Editing a minibinder against a Pseudovibrio phage tail assembly chaperone

The target was the phage tail assembly chaperone protein (E, or 41 or 14) from Pseudovibrio, or possibly one domain of it.

Target sequence: MSEKNKSVTLDLEFPISHDGREIKSLSFRRMKAKDSYVAEGEENELKAGFLLFASLAGVSIEVIEELDVSDLERIGEVIKPLLGKSGQKLTERKPARKKKRTSGAT

Starting binder sequence: SDEDEVIRRLERLQDRFERAADRYEREARRSGSDDDRRRLALIALLLAAAATQYATLIAALRRRRRQ

The predicted pose of the binder on its target:
């Protein structure tokens, strides 16, 4: 199985209908720099995250907004990096990123 | 230099999502309602997932510069 440049496919537990089409799965590709633009102009952090997920899946944000809550939760779980297999800590409670800078210590 | 500016911009976006995720996680812990706790925790999860996407892109850009 290929494990590089691989999109991650989420099979929806609750398919949705959007623009007259049934959507049964979403495939999230690796983020490119152009995807980062979509989040930058949005002040609401949750909506900014939805714009990013929509960009990665190649769908409009309305598709993400129409998802069942359980499928939305699965997006958060499946969009983990698959590159390095060094740490497969799934839902660790420590998001604290690096400590603060000490450029002016003392 | 232009590439350094891109990386700094992405790091700010990553930090934005990380700080928001932390904020929602703290609100979830303070919530007295199970429904509110689950909803706020879901939001925190999604924001943390977004931050992870930026971290992955930044790491890839830095790897390409080393080569």
């Amino acid at each position: 199985m290929s494990e590089k440049n691989k999109s991650v496919t989420l099979d929806l537990e609750f398919p949705i209908s959007h623009d007259g089409r049934e959507i049964k799965s979403l495939s999230f590709r690796r983020m490119k720099a152009k995807d980062s633009y979509v989040a930058e102009g949005e002040e609401n952090e949750l909506k900014a995250g939805f714009l990013l997920f929509a960009s990665l899946a190649g769908v409009s944000i309305e598709v993400i907004e129409e998802l069942d809550v359980s499928d939305l939760e699965r997006i958060g779980e499946v969009i983990k990096p698959l590159l390095g297999k060094s740490g497969q800590k799934l839902t660790e409670r420590k998001p604290a990123r690096k400590k603060k800078r000490t450029s002016g210590a003392t | 230099s232009d590439e350094d500016e891109v990386i700094r911009r992405l790091e700010r976006l990553q930090d934005r999502f990380e700080r928001a995720a932390d904020r929602y996680e703290r609100e979830a812990r303070r919530s007295g309602s199970d429904d509110d706790r689950r909803r706020l925790a879901l939001i925190a999860l999604l924001l943390a997932a977004a931050a992870t996407q930026y971290a992955t892109l930044i790491a890839a850009l830095r790897r390409r510069r080393r080569q």

Every statement about binding here rests on a prediction, with structures and outcomes alike computed rather than measured.

The first variant, F17→R, was predicted to diminish binding greatly. In the starting design, F17 on the binder's first helix rested against target A39, A48 and G49, whereas with arginine the binder could not be placed reliably. Such small residues leave room for a flat, nonpolar ring but probably offer little compensation for burying a charge. The starting design remained the parent sequence.

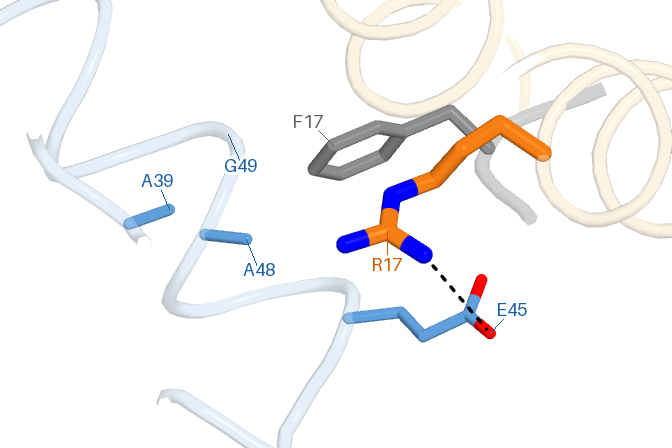
F17→R beside target A39, E45, A48 and G49, with the old side chain in gray, the new one in orange and target residues in blue. Here and below, any dashes link polar atoms that lie close in one sampled model; a bond that most other predictions lack is treated as absent in the text.

V6→L, near the start of the first helix, left predicted binding about the same. Valine had no consistent partner, while the longer leucine reached target A33. This peripheral nonpolar contact apparently added little, and the edit was not kept.

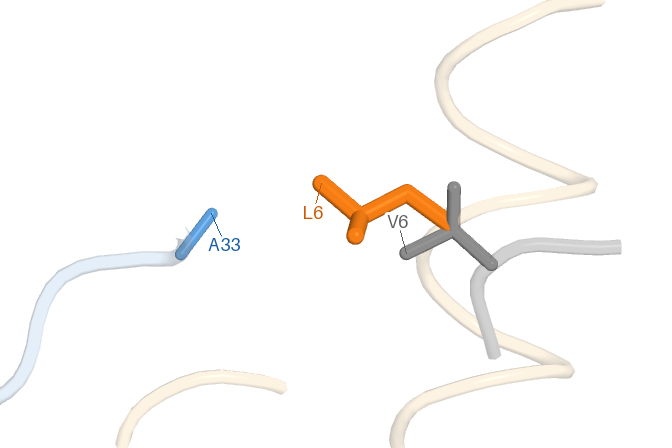
V6→L next to target A33.

Together, L45→K/A60→V on the second helix were predicted to diminish binding. Binder L45 had lain against target G76, and lysine instead formed a salt bridge with target E73. Position 60 only grazed target R30 with either side chain. An exposed ion pair may have been a poor exchange for nonpolar packing, although either edit could have caused the loss.

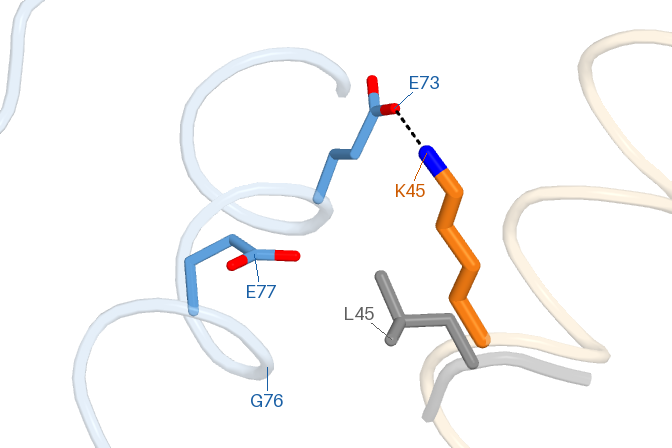
L45→K with target E73, G76 and E77.

With F17→P, predicted binding diminished sharply. No dependable bound arrangement emerged to replace the one in which the ring met target A39, A48 and G49. Proline removes the aromatic surface and cannot donate a backbone hydrogen bond, so it probably harmed both the packing and the first helix itself.

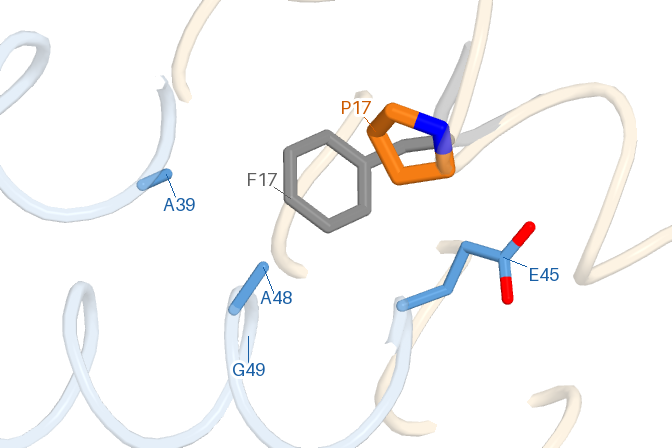
F17→P laid onto the earlier design's pose, with target A39, E45, A48 and G49.

The variant E18→Y/A60→Y, with an edit on each helix, diminished modelled binding. Position 18 had no consistent target contact before or after, and tyrosine at 60 merely brushed target R30, as alanine had. The contacts do not explain the loss, and the parent sequence stood.

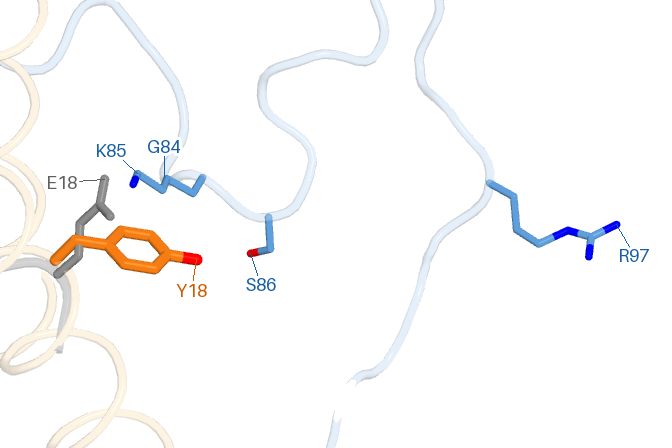
E18→Y with target G84, K85, S86 and R97.

A49→S, in the second helix, was predicted to diminish binding. Alanine had sat against target G76; serine hydrogen-bonded to that residue's backbone and touched target I79. Elsewhere, binder T52 met target G87, and binder T56 bonded to the backbone of target L83. The new contacts brought no net benefit, perhaps because taking a hydroxyl out of water cost more than they returned.

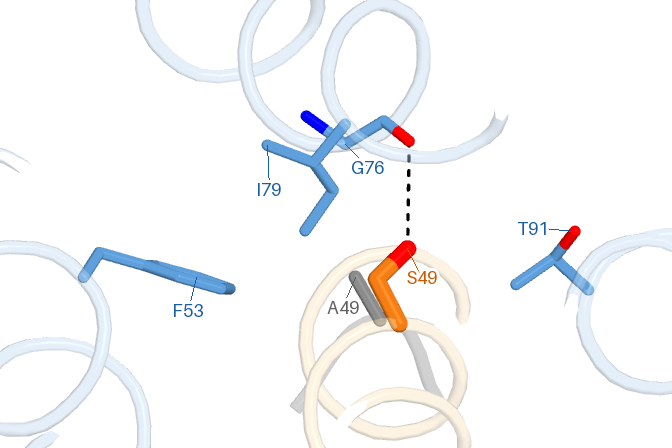
A49→S among target F53, G76, I79 and T91.

Computed binding diminished with L42→M. On the second helix, leucine had contacted target L72 and E73, while methionine kept E73 but exchanged L72 for V69. The branched leucine plausibly fitted against target L72 better than a flexible, unbranched chain could.

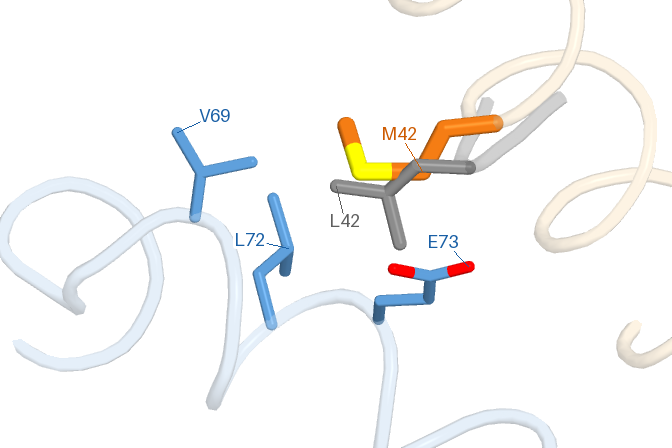
L42→M near target V69, L72 and E73.

The edit F17→Y was predicted to diminish binding severely. Tyrosine adds only a hydroxyl to the ring that had covered target A39, A48 and G49, yet the model no longer settled on a trustworthy complex. This suggests a snug, nonpolar site with little tolerance for extra length or polarity.

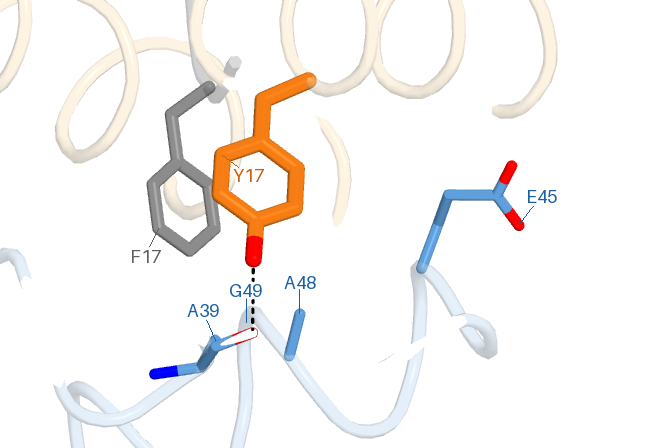
F17→Y with target A39, E45, A48 and G49.

The second-helix pair T52→A/A60→E was predicted to boost binding, and this variant became the parent sequence. Threonine had lacked a consistent partner, whereas alanine at 52 nestled against target L83 and G87. Glutamate at 60 turned a glancing contact with target R30 into a salt bridge. Binder E18 also gained target L90, and target R93 gained a salt bridge from binder D22 and a contact from binder A48, while binder L45 left target G76. A smaller residue at 52 may have let this part of the target draw closer, but its effect cannot be separated from that of the new charge.

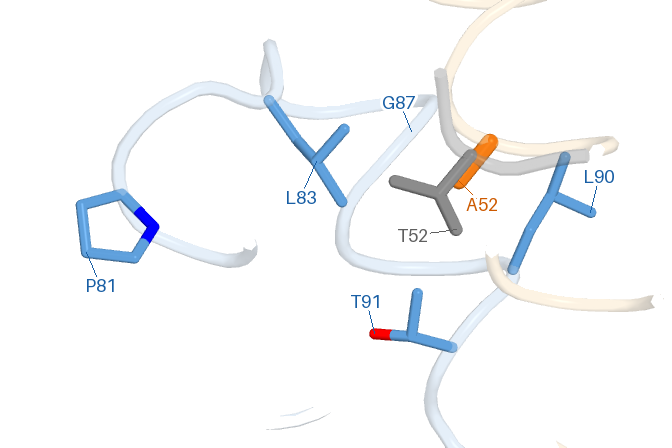
T52→A with target P81, L83, G87, L90 and T91.

Against the new parent sequence, R9→L diminished predicted binding. The first-helix arginine had leaned on target E40 and formed a salt bridge with it, but leucine hardly reached that residue. Binder A48 also lost target R93. A nonpolar side chain cannot pair with a carboxylate, which likely accounts for the decline.

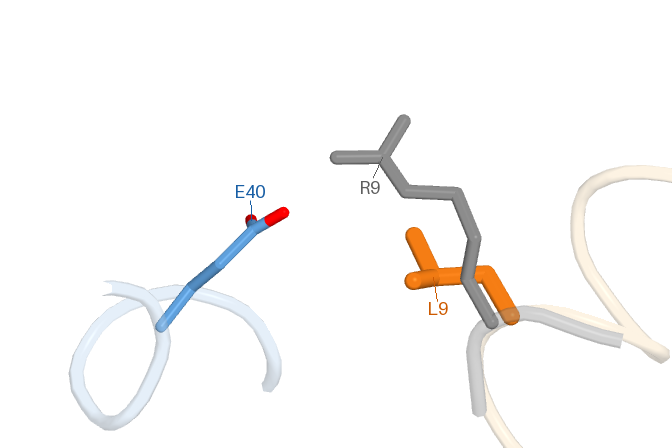
R9→L opposite target E40.

For R9→K/A50→E, the prediction was greatly diminished binding. Lysine at 9 touched target Y37 and gave up the salt bridge to target E40. On the second helix, A50 had met target F53, and glutamate pressed against target G49, L52 and F53. Burying an acid among those nonpolar residues was probably costly, though the lost salt bridge may have contributed too.

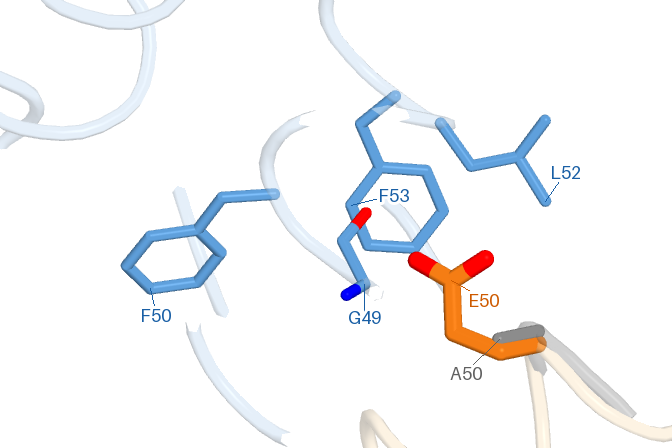
A50→E among target G49, F50, L52 and F53.

A51→N/Y54→F, both on the second helix, was predicted to diminish binding. Position 51 stayed at the fringe of target L90. Y54 had contacted target M31 and S36 and hydrogen-bonded to the S36 backbone; phenylalanine, lacking the hydroxyl, met target M31 and L52. Binder R9, L10 and R12 gained contacts with target Y37, S36 and E40, respectively, while binder F17, E18 and Q53 lost target A39, L90 and L52. The missing hydrogen bond is a plausible cause, but neither edit was tried alone.

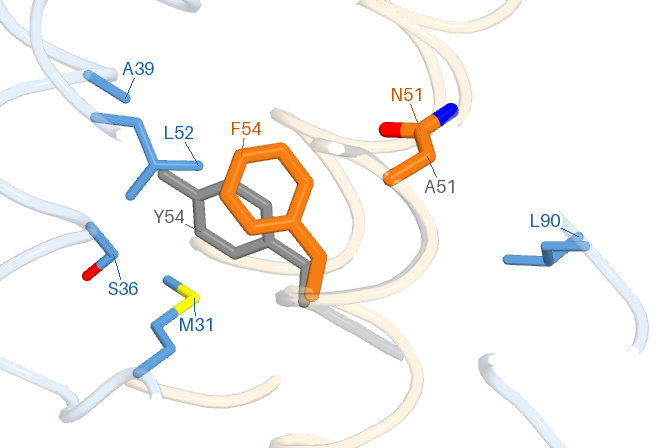
Y54→F and A51→N with target M31, S36, A39, L52 and L90.

Modelled binding diminished with the second-helix edit T56→D. Like threonine, aspartate touched target L83 and hydrogen-bonded to the backbone of target G84. Binder R9, A52 and Q53 even gained target Y37, L90 and M31, respectively. The contacts leave the loss unexplained, although a charge beside a leucine may be unfavorable.

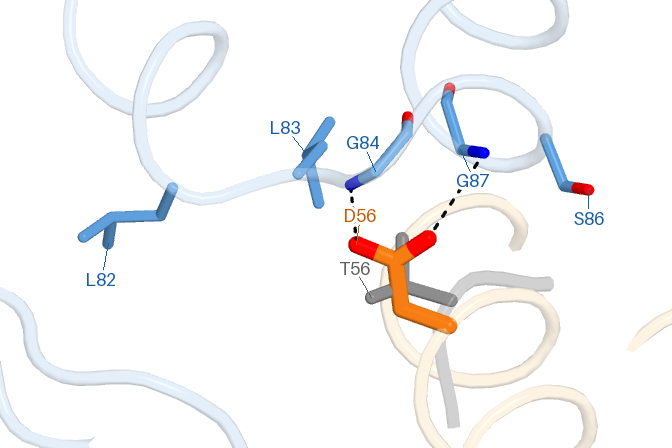
T56→D with target L82, L83, G84, S86 and G87.

Introducing L47→P was predicted to diminish binding steeply. Leucine had only skimmed target E45 and L46, and proline still skimmed the latter. Nearby, binder L42 lost target L72, binder L45 gained target E73, and binder Q53 shifted from target L52 to target F53. With so little direct contact at stake, distortion of the second helix is the likelier explanation.

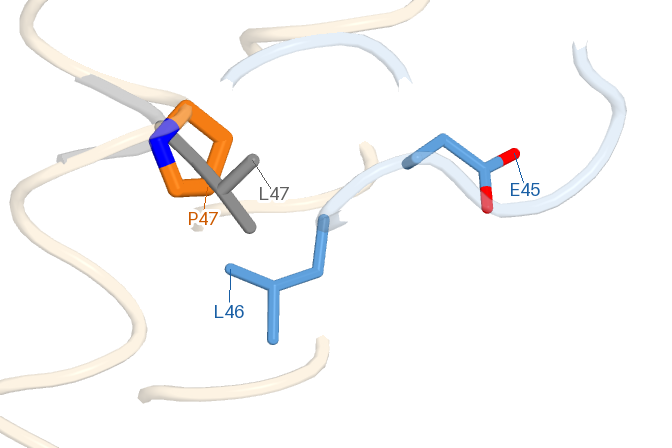
L47→P beside target E45 and L46.

Q53→F boosted predicted binding and was carried into the parent sequence. From the second helix, glutamine had reached target L52, L56 and L83. Phenylalanine retained these and added target M31, F53, I79 and L82. The surroundings form a hydrophobic pocket, which an aromatic ring presumably filled more completely while avoiding the cost of burying a polar amide.

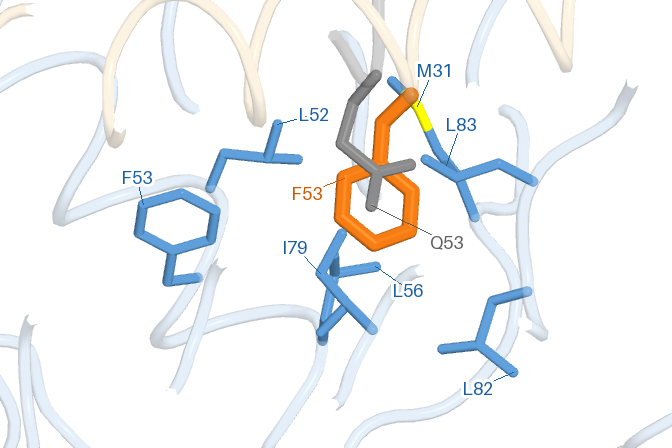
Q53→F surrounded by target M31, L52, F53, L56, I79, L82 and L83.

On the first helix, L13→M was predicted to boost binding, so it too joined the parent sequence. Leucine had rested on target E40, and methionine spanned both A39 and E40, while binder F17 gave up its contact with A39. The longer, more flexible chain may have followed this surface more closely.

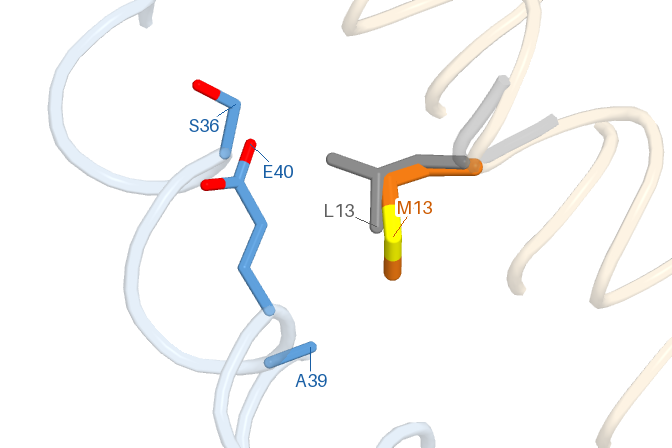
L13→M with target S36, A39 and E40.

Predicted binding was essentially unchanged by A48→S on the second helix. Serine preserved alanine's contact with target R93 and added a hydrogen bond to it. That bond may simply have replaced comparable bonds to water, and the edit was not adopted.

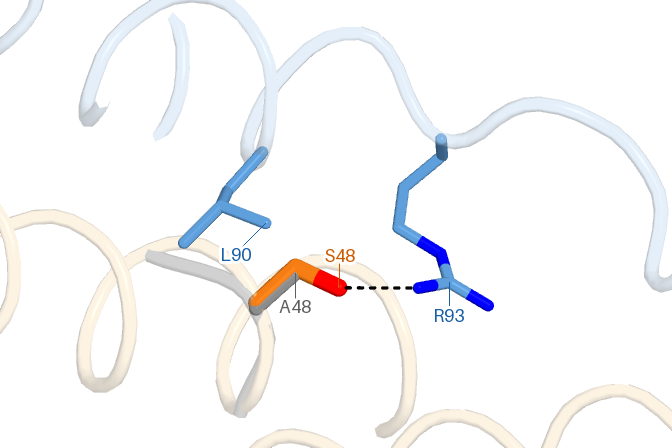
A48→S near target L90 and R93.

The combination F17→K/L46→E was predicted to diminish binding drastically. Binder F17 had covered target A48 and G49, and binder L46, on the second helix, had met target F53 and L72. With both replaced, the binder's placement became uncertain. Each edit put a charge at a nonpolar contact, a likely source of the loss, though their shares are unknown.

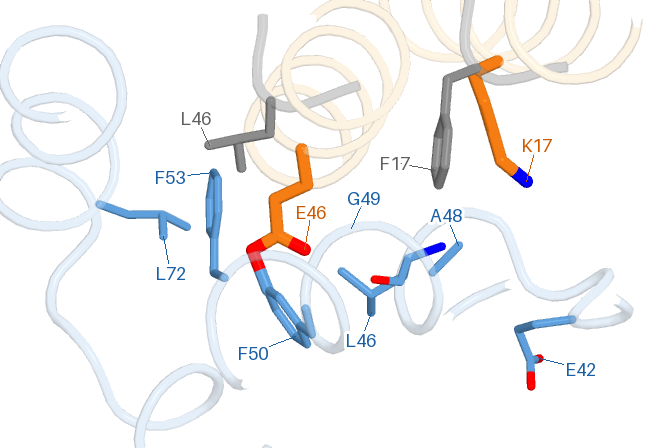
F17→K/L46→E with target E42, L46, A48, G49, F50, F53 and L72.

The best design overall carried L13→M/T52→A/Q53→F/A60→E. Its interface was modelled with confidence, and its predicted binding was far better than that of the starting design.

Final binder sequence: SDEDEVIRRLERMQDRFERAADRYEREARRSGSDDDRRRLALIALLLAAAAAFYATLIAELRRRRRQ

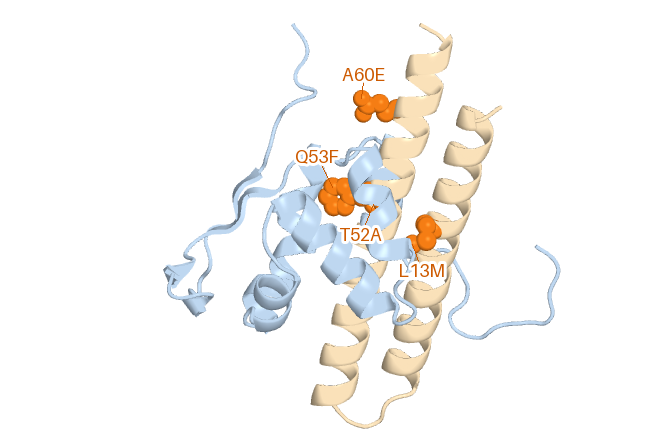
The whole final complex, with the target in pale blue, the binder in pale orange and side chains that differ from the start as orange spheres.

For this target, the predictions favored intact helices presenting a closely fitted nonpolar face. They favored phenylalanine at binder position 17, over target A48 and G49, and at 53, in the pocket around target L52, I79 and L83. Methionine was preferred to leucine at 13, but leucine to methionine at 42, and alanine was preferred to serine at 49. Binder L46, A50, A52 and Y54 also belonged to this face, although the evidence for each came from paired edits.

Around that core, the predictions favored arginine at 9 opposite target E40, and threonine over aspartate at 56. The best design also paired binder E60 with target R30, an edit tested only alongside T52→A. Binder R16 bonded to the backbone of target E42 and E43, binder R23 paired with target E45, and binder D22 and E25 paired with target R93, but these positions were never varied.

The predictions argued against charges on the nonpolar face, proline within either helix and even an added hydroxyl on the ring at 17. An extra hydrogen bond or peripheral contact was not enough to boost predicted binding; the gains traceable to single edits came from nonpolar side chains that appeared to fit the target more fully.